# Side-chain choices for a nanobody against a Nostoc TIR domain protein

One valine in the target, a TIR domain-containing protein from an unclassified Nostoc, meets the starting nanobody in two ways. Its backbone hydrogen-bonds to the binder's CDR3 loop, and it also packs against a tryptophan from that loop. Around it lie the rest of its strand, a neighbouring helix and several acidic residues.

Target sequence: MTDPQRYEENNEKALKKLAWTIQASQCQFKLILARCNYASLYDTLIEKLHKICECDINVFHLKESEMDLYNIMREESNDEVQVLMILGLESLYNLPQFWTSANYMHKEFFNNFSFPLVLWINNDVYQQMMQLAPDLENWATTINFLSCLFPSS

Starting nanobody: QVQLQESGGGLVQAGGSLRLSCTTSGFIFNTNAISWFRQAPGEEREFVGEIRYRKGTTRYADSVKGRFTISRDNAKNTFYLQMNSLKTEDTAVYYCARSYGFAKGRYPDIWFDPWGQGTQVTVSS

Computed backbone of the complex, before any changes:
Amino acid sequence: MTDPQRYEENNEKALKKLAWTIQASQCQFKLILARCNYASLYDTLIEKLHKICECDINVFHLKESEMDLYNIMREESNDEVQVLMILGLESLYNLPQFWTSANYMHKEFFNNFSFPLVLWINNDVYQQMMQLAPDLENWATTINFLSCLFPSS
Amino acid sequence: QVQLQESGGGLVQAGGSLRLSCTTSGFIFNTNAISWFRQAPGEEREFVGEIRYRKGTTRYADSVKGRFTISRDNAKNTFYLQMNSLKTEDTAVYYCARSYGFAKGRYPDIWFDPWGQGTQVTVSS
């Protein structure tokens, strides 16, 4: 049985690290993987991050049919973006194509964007990334959040 | 603690204009925006537009872009939604809400607190 207070303490540290990483990556591209196996926590963790991050946080929820991360970055870029967070990777109809497309473009992220990108991912999404987007994953900084996997209710 | 109150709704003929007000009572530290939503009977709540508190940058839903303008009066702690060229499909209850950040694609309820009580806009043909 997992100690809820230990999860809370770990996740507070992870949120502070995420906030500091975002703030330290201003004016440069940085790929950040926010790993949490319980997607129902993402909205709550981002709400808490809003309270401690000294930057404007932009959040993009993917449509299930989305396959082109680079195009999202291009369409969402402007000189006021301080961080872009992507949610919904776990619900994509074609996650393999999403990763394969992103990996082919991996150098273009660093060449064309000047703000951090945060991907909120569970373990299954991350394992596919390692398999299908190794060049992109190689550049990433990972921040781990603790989560408990509960029986479905 | 932040409180929001909308005013300025009413009945207007198609092609007309209205200005809604959202008066704020306070401001919490960290990232904030004021967002406008609307909800017609039997439909889901729809994003209309937002203004970033610190930077003043605005964003609009495609359905209202070019017709609606959000502005701010810091001295009165009031945000405005200027609605021009109104159409019958703009008929809805309009809400303002404080957001903790900037969202696209989905608008989780917990990212908006507080909500105003709403003001009815009715556009007749």

All structures and binding effects described here are computed, and none is measured. Numbering runs sequentially along each chain, without an antibody scheme. Each variant is made from the best design so far, called the current lead.

## 1. Ile110 to Asn

Binder Ile110, in CDR3, rests against Asp43 on a target helix. Predicted binding by the Asn variant trails that of the starting design, so Ile stays. The variant has no reliably modelled pose, but a polar amide probably replaces the branched hydrocarbon's packing poorly.

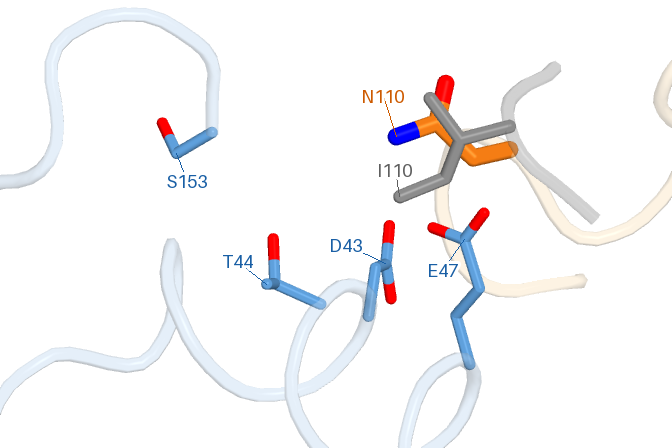
Ile110 to Asn, with the old side chain gray, the new one orange, and target residues including Asp43, Thr44 and Glu47 blue. Dashes in these pictures mark polar contacts in a single prediction; the description keeps to bonds found in a majority of the models.

## 2. Trp111 to Thr

CDR3 residue Trp111 hydrogen-bonds to the backbone of target Asp43 and packs against Asp43, Ile46, Val59 and Leu87. When Thr is introduced, the predicted complex is weaker, and Trp is kept. The variant's placement is uncertain, though Thr is presumably too small to span helix and strands as the indole does.

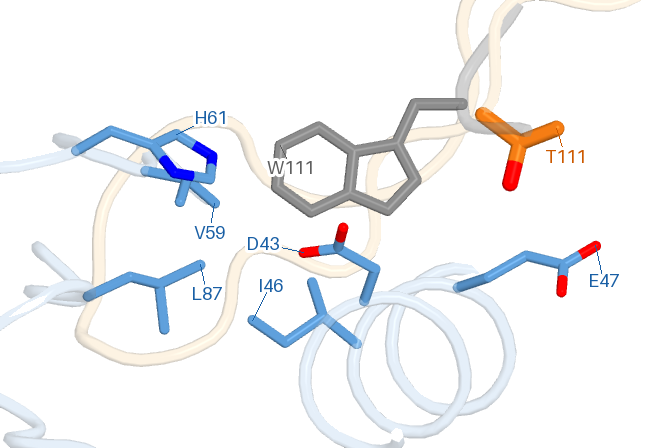
Trp111 to Thr, overlaid on the earlier pose, near target Asp43, Ile46, Val59 and Leu87.

## 3. Gly101 to Leu

Gly101, in CDR3, only grazes target His50 and Ile57. With Leu here, the binder likely ranks far above the current lead, and this variant takes its place.

Leu101 packs against target Ile57 and Val59. Two hydrogen bonds disappear, from binder Thr57 to target Glu80 and from the binder's Tyr100 backbone to target His50. Covering two hydrophobic strand residues appears to outweigh both losses.

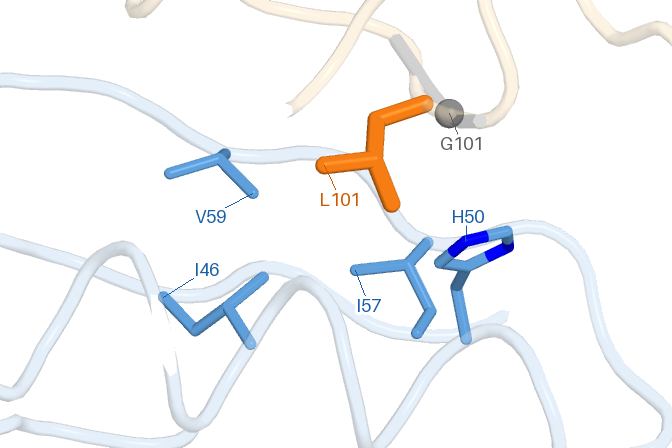
Gly101 to Leu, beside target Ile46, His50, Ile57 and Val59.

## 4. Leu101 to Glu

Glu now replaces the binder leucine lying against target Ile57 and Val59. This yields a binder predicted to grip far less firmly than the current lead, so Leu remains. No dependable pose emerges. A likely cause is the cost of stripping water from a carboxylate to set it against nonpolar side chains.

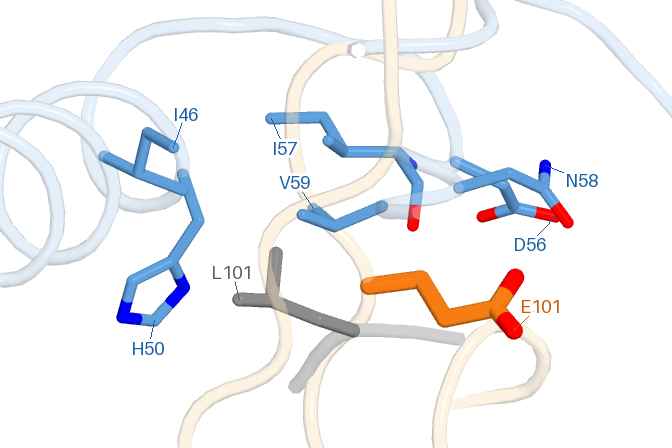
Leu101 to Glu, superimposed on the earlier pose, with target Ile46, His50, Ile57 and Val59.

## 5. Thr57 to Ser

In the current lead, CDR2 residue Thr57 makes no lasting contact with the target. Computed binding by the Ser variant resembles that of the lead, and Thr is retained. Ser finds no steady partner either, which suggests that the missing methyl group matters little to the interface.

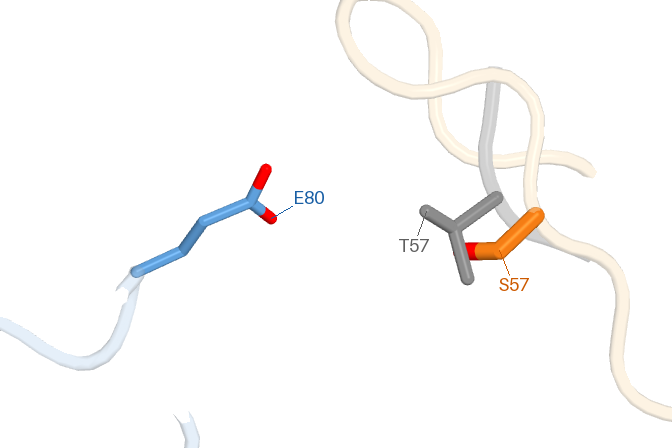
Thr57 to Ser, shown with target Glu80.

## 6. Trp111 to Leu

Binder Trp111 now touches target Glu47 as well as Asp43, Ile46, Val59 and Leu87, and still hydrogen-bonds to the Asp43 backbone. When Leu is introduced, the modelled complex is far weaker, so Trp stays.

This variant cannot be placed with confidence. Taken with the Thr result, it suggests that hydrophobicity alone is insufficient. The indole offers both a broad surface and an NH donor, and these substitutions do not separate the two.

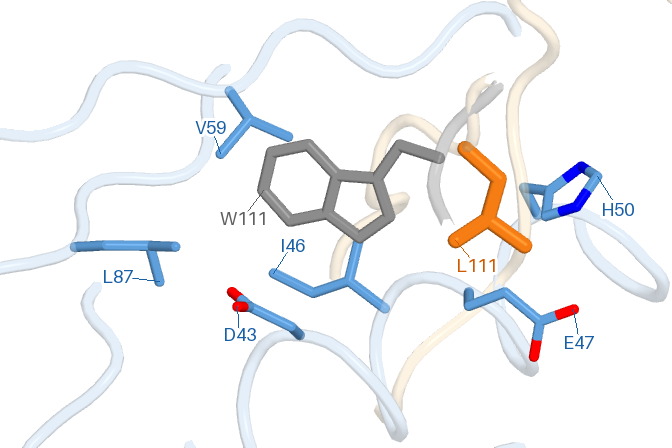
Trp111 to Leu, overlaid on the earlier pose, among target Asp43, Ile46, Glu47, Val59 and Leu87.

## 7. Arg54 to Lys

Arg54, in CDR2, forms a salt bridge with Asp56 in a target loop. With Lys, the binder likely ranks alongside the current lead, which keeps Arg. Lys54 hardly reaches Asp56, so this particular bridge seems to contribute little.

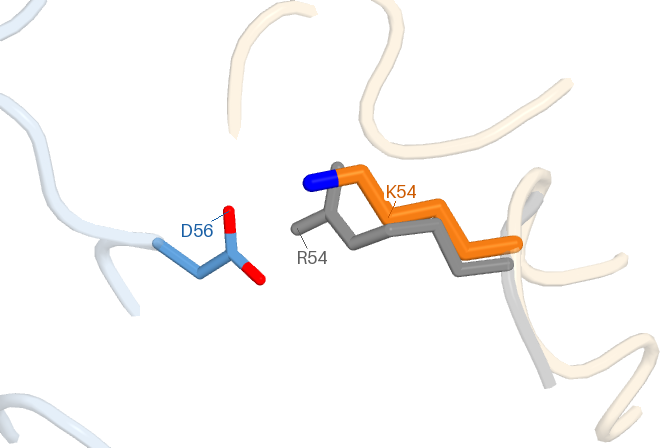
Arg54 to Lys, shown with target Asp56.

## 8. Asn32 to Lys

CDR1 residue Asn32 makes only glancing contact with target Asp56 and Ile57. Substituting Lys yields a binder expected to grip more firmly, and it becomes the current lead.

Lys32 packs against Asp56 and forms a salt bridge with it, while binder Arg54 loses its own bridge to that residue. The longer, positive side chain may engage the aspartate better from position 32 than Arg does from position 54.

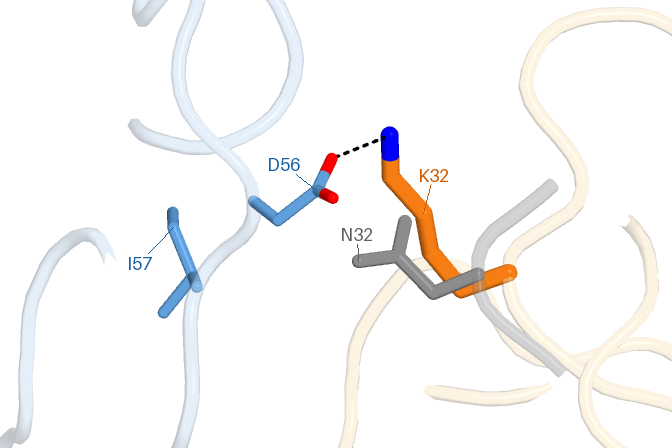
Asn32 to Lys, beside target Asp56 and Ile57.

## 9. Phe102 to Gly

Phe102, in CDR3, lies against target Asp56 and Asn58, and its backbone hydrogen-bonds to those of Ile57 and Val59. Predicted binding by the Gly variant falls behind that of the current lead, so Phe is kept.

The backbone bonds survive, but the ring's packing is gone. Binder Leu101 also loses contact with target Val59, and binder Arg106 loses a hydrogen bond to target His61. The ring may therefore help steady the loop as well as cover the target.

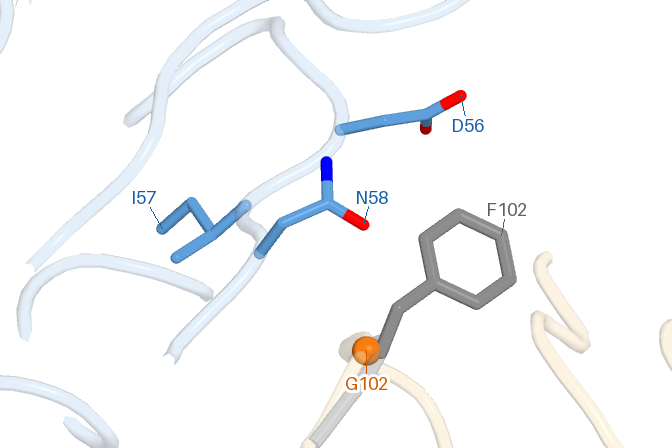
Phe102 to Gly, with target Asp56, Ile57 and Asn58.

## 10. Leu101 to Met

Binder Leu101, packed against target Ile57 and Val59, is exchanged for another hydrophobic residue. When Met is introduced, the computed complex is far weaker, and Leu stays.

There is no trustworthy pose to explain so large a drop. Since Gly, Glu and Met all rank well below Leu, the position may need its branched shape as well as its nonpolar character.

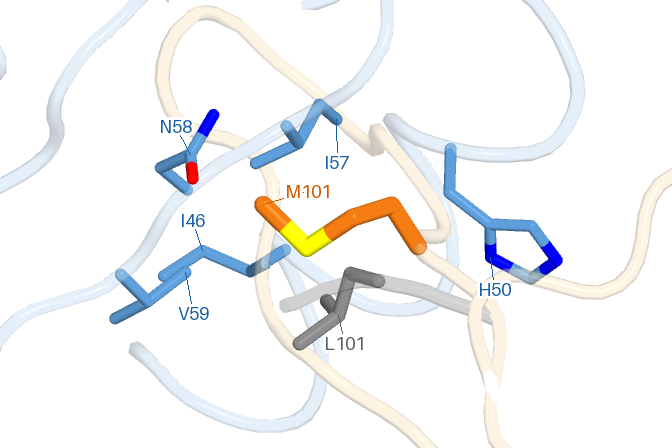
Leu101 to Met, superimposed on the earlier pose, near target Ile46, His50, Ile57 and Val59.

## 11. Gly105 to Thr

Gly105, in CDR3, just brushes target His61. With Thr, the binder likely ranks far below the current lead, so Gly remains.

The variant's pose is unresolved, and glycine's slight contact does not explain the loss. The loop may need backbone angles that a β-branched residue resists, or there may be no room for the side chain.

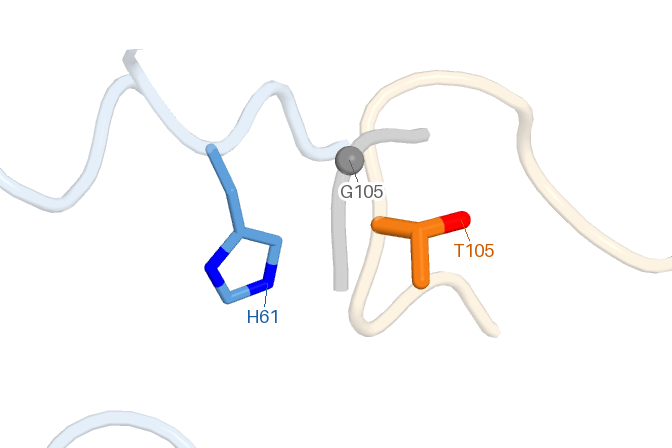
Gly105 to Thr, beside target His61.

## 12. Lys32 to Arg

Binder Lys32 packs against target Asp56 and pairs with its charge. Arg yields a binder predicted to grip about as firmly as the current lead, which keeps Lys. Arg32 preserves both interactions and adds a hydrogen bond to the backbone of target Cys55. The shared positive charge and long reach seem to matter more than that extra bond.

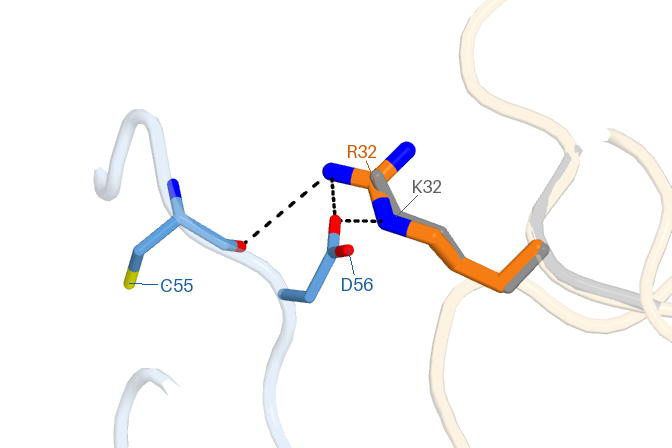
Lys32 to Arg, with target Cys55 and Asp56.

## 13. Lys104 to Arg

CDR3 residue Lys104 makes backbone-to-backbone hydrogen bonds with target Val59 and His61, packs against Phe60 and Glu76, and forms a salt bridge with Glu76. Modelled binding by the Arg variant resembles that of the current lead, and Lys stays. Arg104 keeps everything except the packing against Glu76, so either long cation appears to serve.

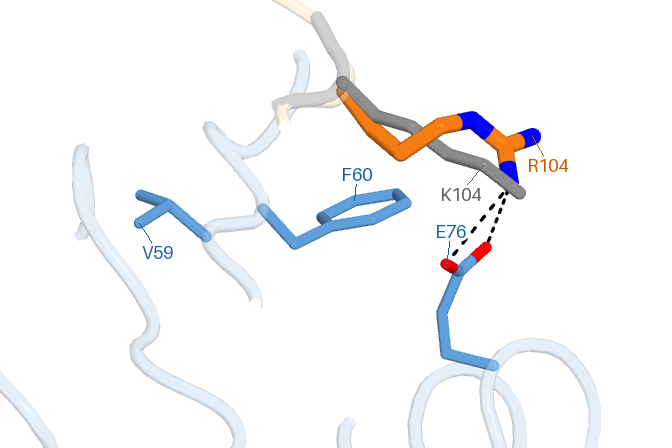
Lys104 to Arg, near target Val59, Phe60 and Glu76.

## 14. Lys104 to Asp

Asp replaces the same binder lysine, which lies against target Phe60 and bridges to Glu76. When it is introduced, the predicted complex is far weaker, so Lys is retained.

Asp104 keeps the backbone bonds and the Phe60 contact, but puts a negative charge close to Glu76. Because Arg is tolerated, the change from attraction to repulsion is the likeliest explanation.

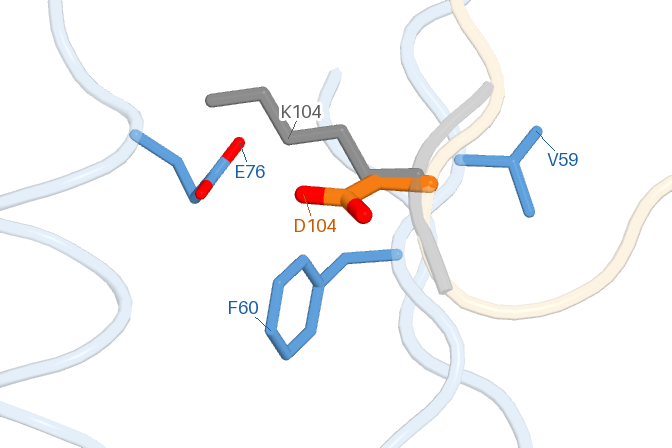
Lys104 to Asp, near target Val59, Phe60 and Glu76.

## 15. Tyr100 to Leu

Tyr100, in CDR3, leans on His50 in the target helix. With Leu, the binder likely ranks above the current lead, and the substitution is carried forward. Leu100 also packs against His50, so the contacts do not explain the gain. A smaller aliphatic side chain may simply fit more comfortably.

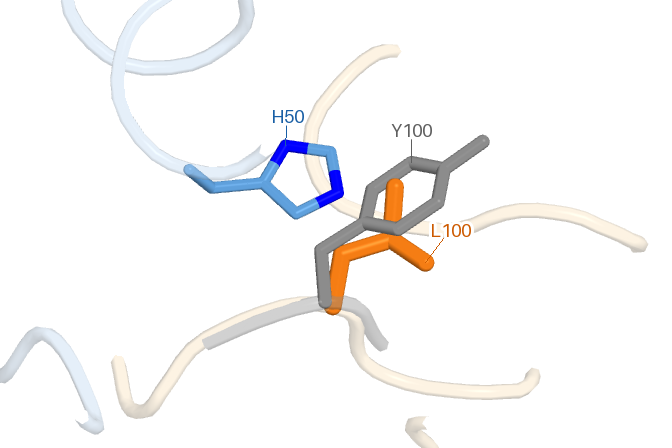
Tyr100 to Leu, beside target His50.

## 16. Phe102 to Gln

Binder Phe102 covers target Asp56 and Asn58 while pairing with the backbone of Ile57 and Val59. Gln yields a binder expected to grip less firmly than the current lead, so Phe stays.

Gln102 keeps the backbone bonds and the Asn58 contact but no longer packs against Asp56. Together with the Gly result, this suggests that the ring adds something backbone pairing alone cannot supply.

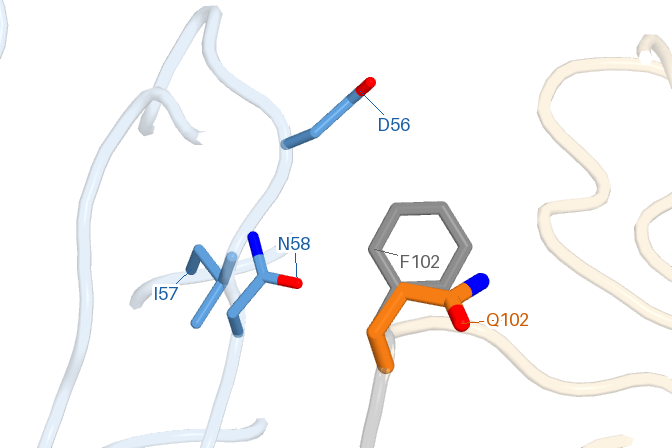
Phe102 to Gln, with target Asp56, Ile57 and Asn58.

## The resulting design

The best design overall carries Asn32 to Lys, Tyr100 to Leu and Gly101 to Leu. Its predicted binding is far better than that of the start, and its interface is modelled with confidence. In this complex, binder Lys32 and Arg54 both form salt bridges with target Asp56.

Final nanobody: QVQLQESGGGLVQAGGSLRLSCTTSGFIFNTKAISWFRQAPGEEREFVGEIRYRKGTTRYADSVKGRFTISRDNAKNTFYLQMNSLKTEDTAVYYCARSLLFAKGRYPDIWFDPWGQGTQVTVSS

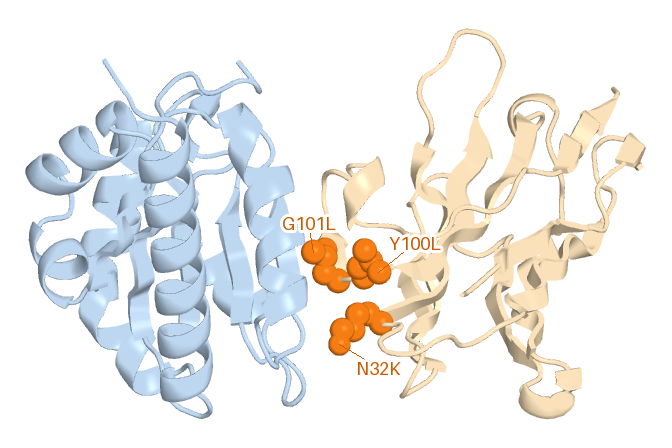
The whole final complex, with the target pale blue, the binder pale orange, and side chains that differ from the start as orange spheres.

## What this target wants from a binder

The predictions favor a CDR3 that pairs its backbone with the target strand from Ile57 to His61 and supplies well-fitted side chains around it. On the binder, that means Leu101 against target Ile57 and Val59, Phe102 over Asp56 and Asn58, and Trp111 spanning the helix and strands. Leu is preferred to Tyr at binder position 100, Ile to Asn at 110, and Gly to Thr at 105.

They also favor long, positive side chains at binder positions 32 and 104, facing target Asp56 and Glu76, with Lys and Arg about equal. Binder positions 54 and 57 tolerate the conservative substitutions tried.

The changes predicted to be most harmful are an acid at binder position 101 or 104, Thr in place of Gly105, and hydrophobic exchanges that alter shape, namely Met for Leu101 and Leu for Trp111. Removing the ring of Phe102 is also disfavored, even when its backbone hydrogen bonds survive.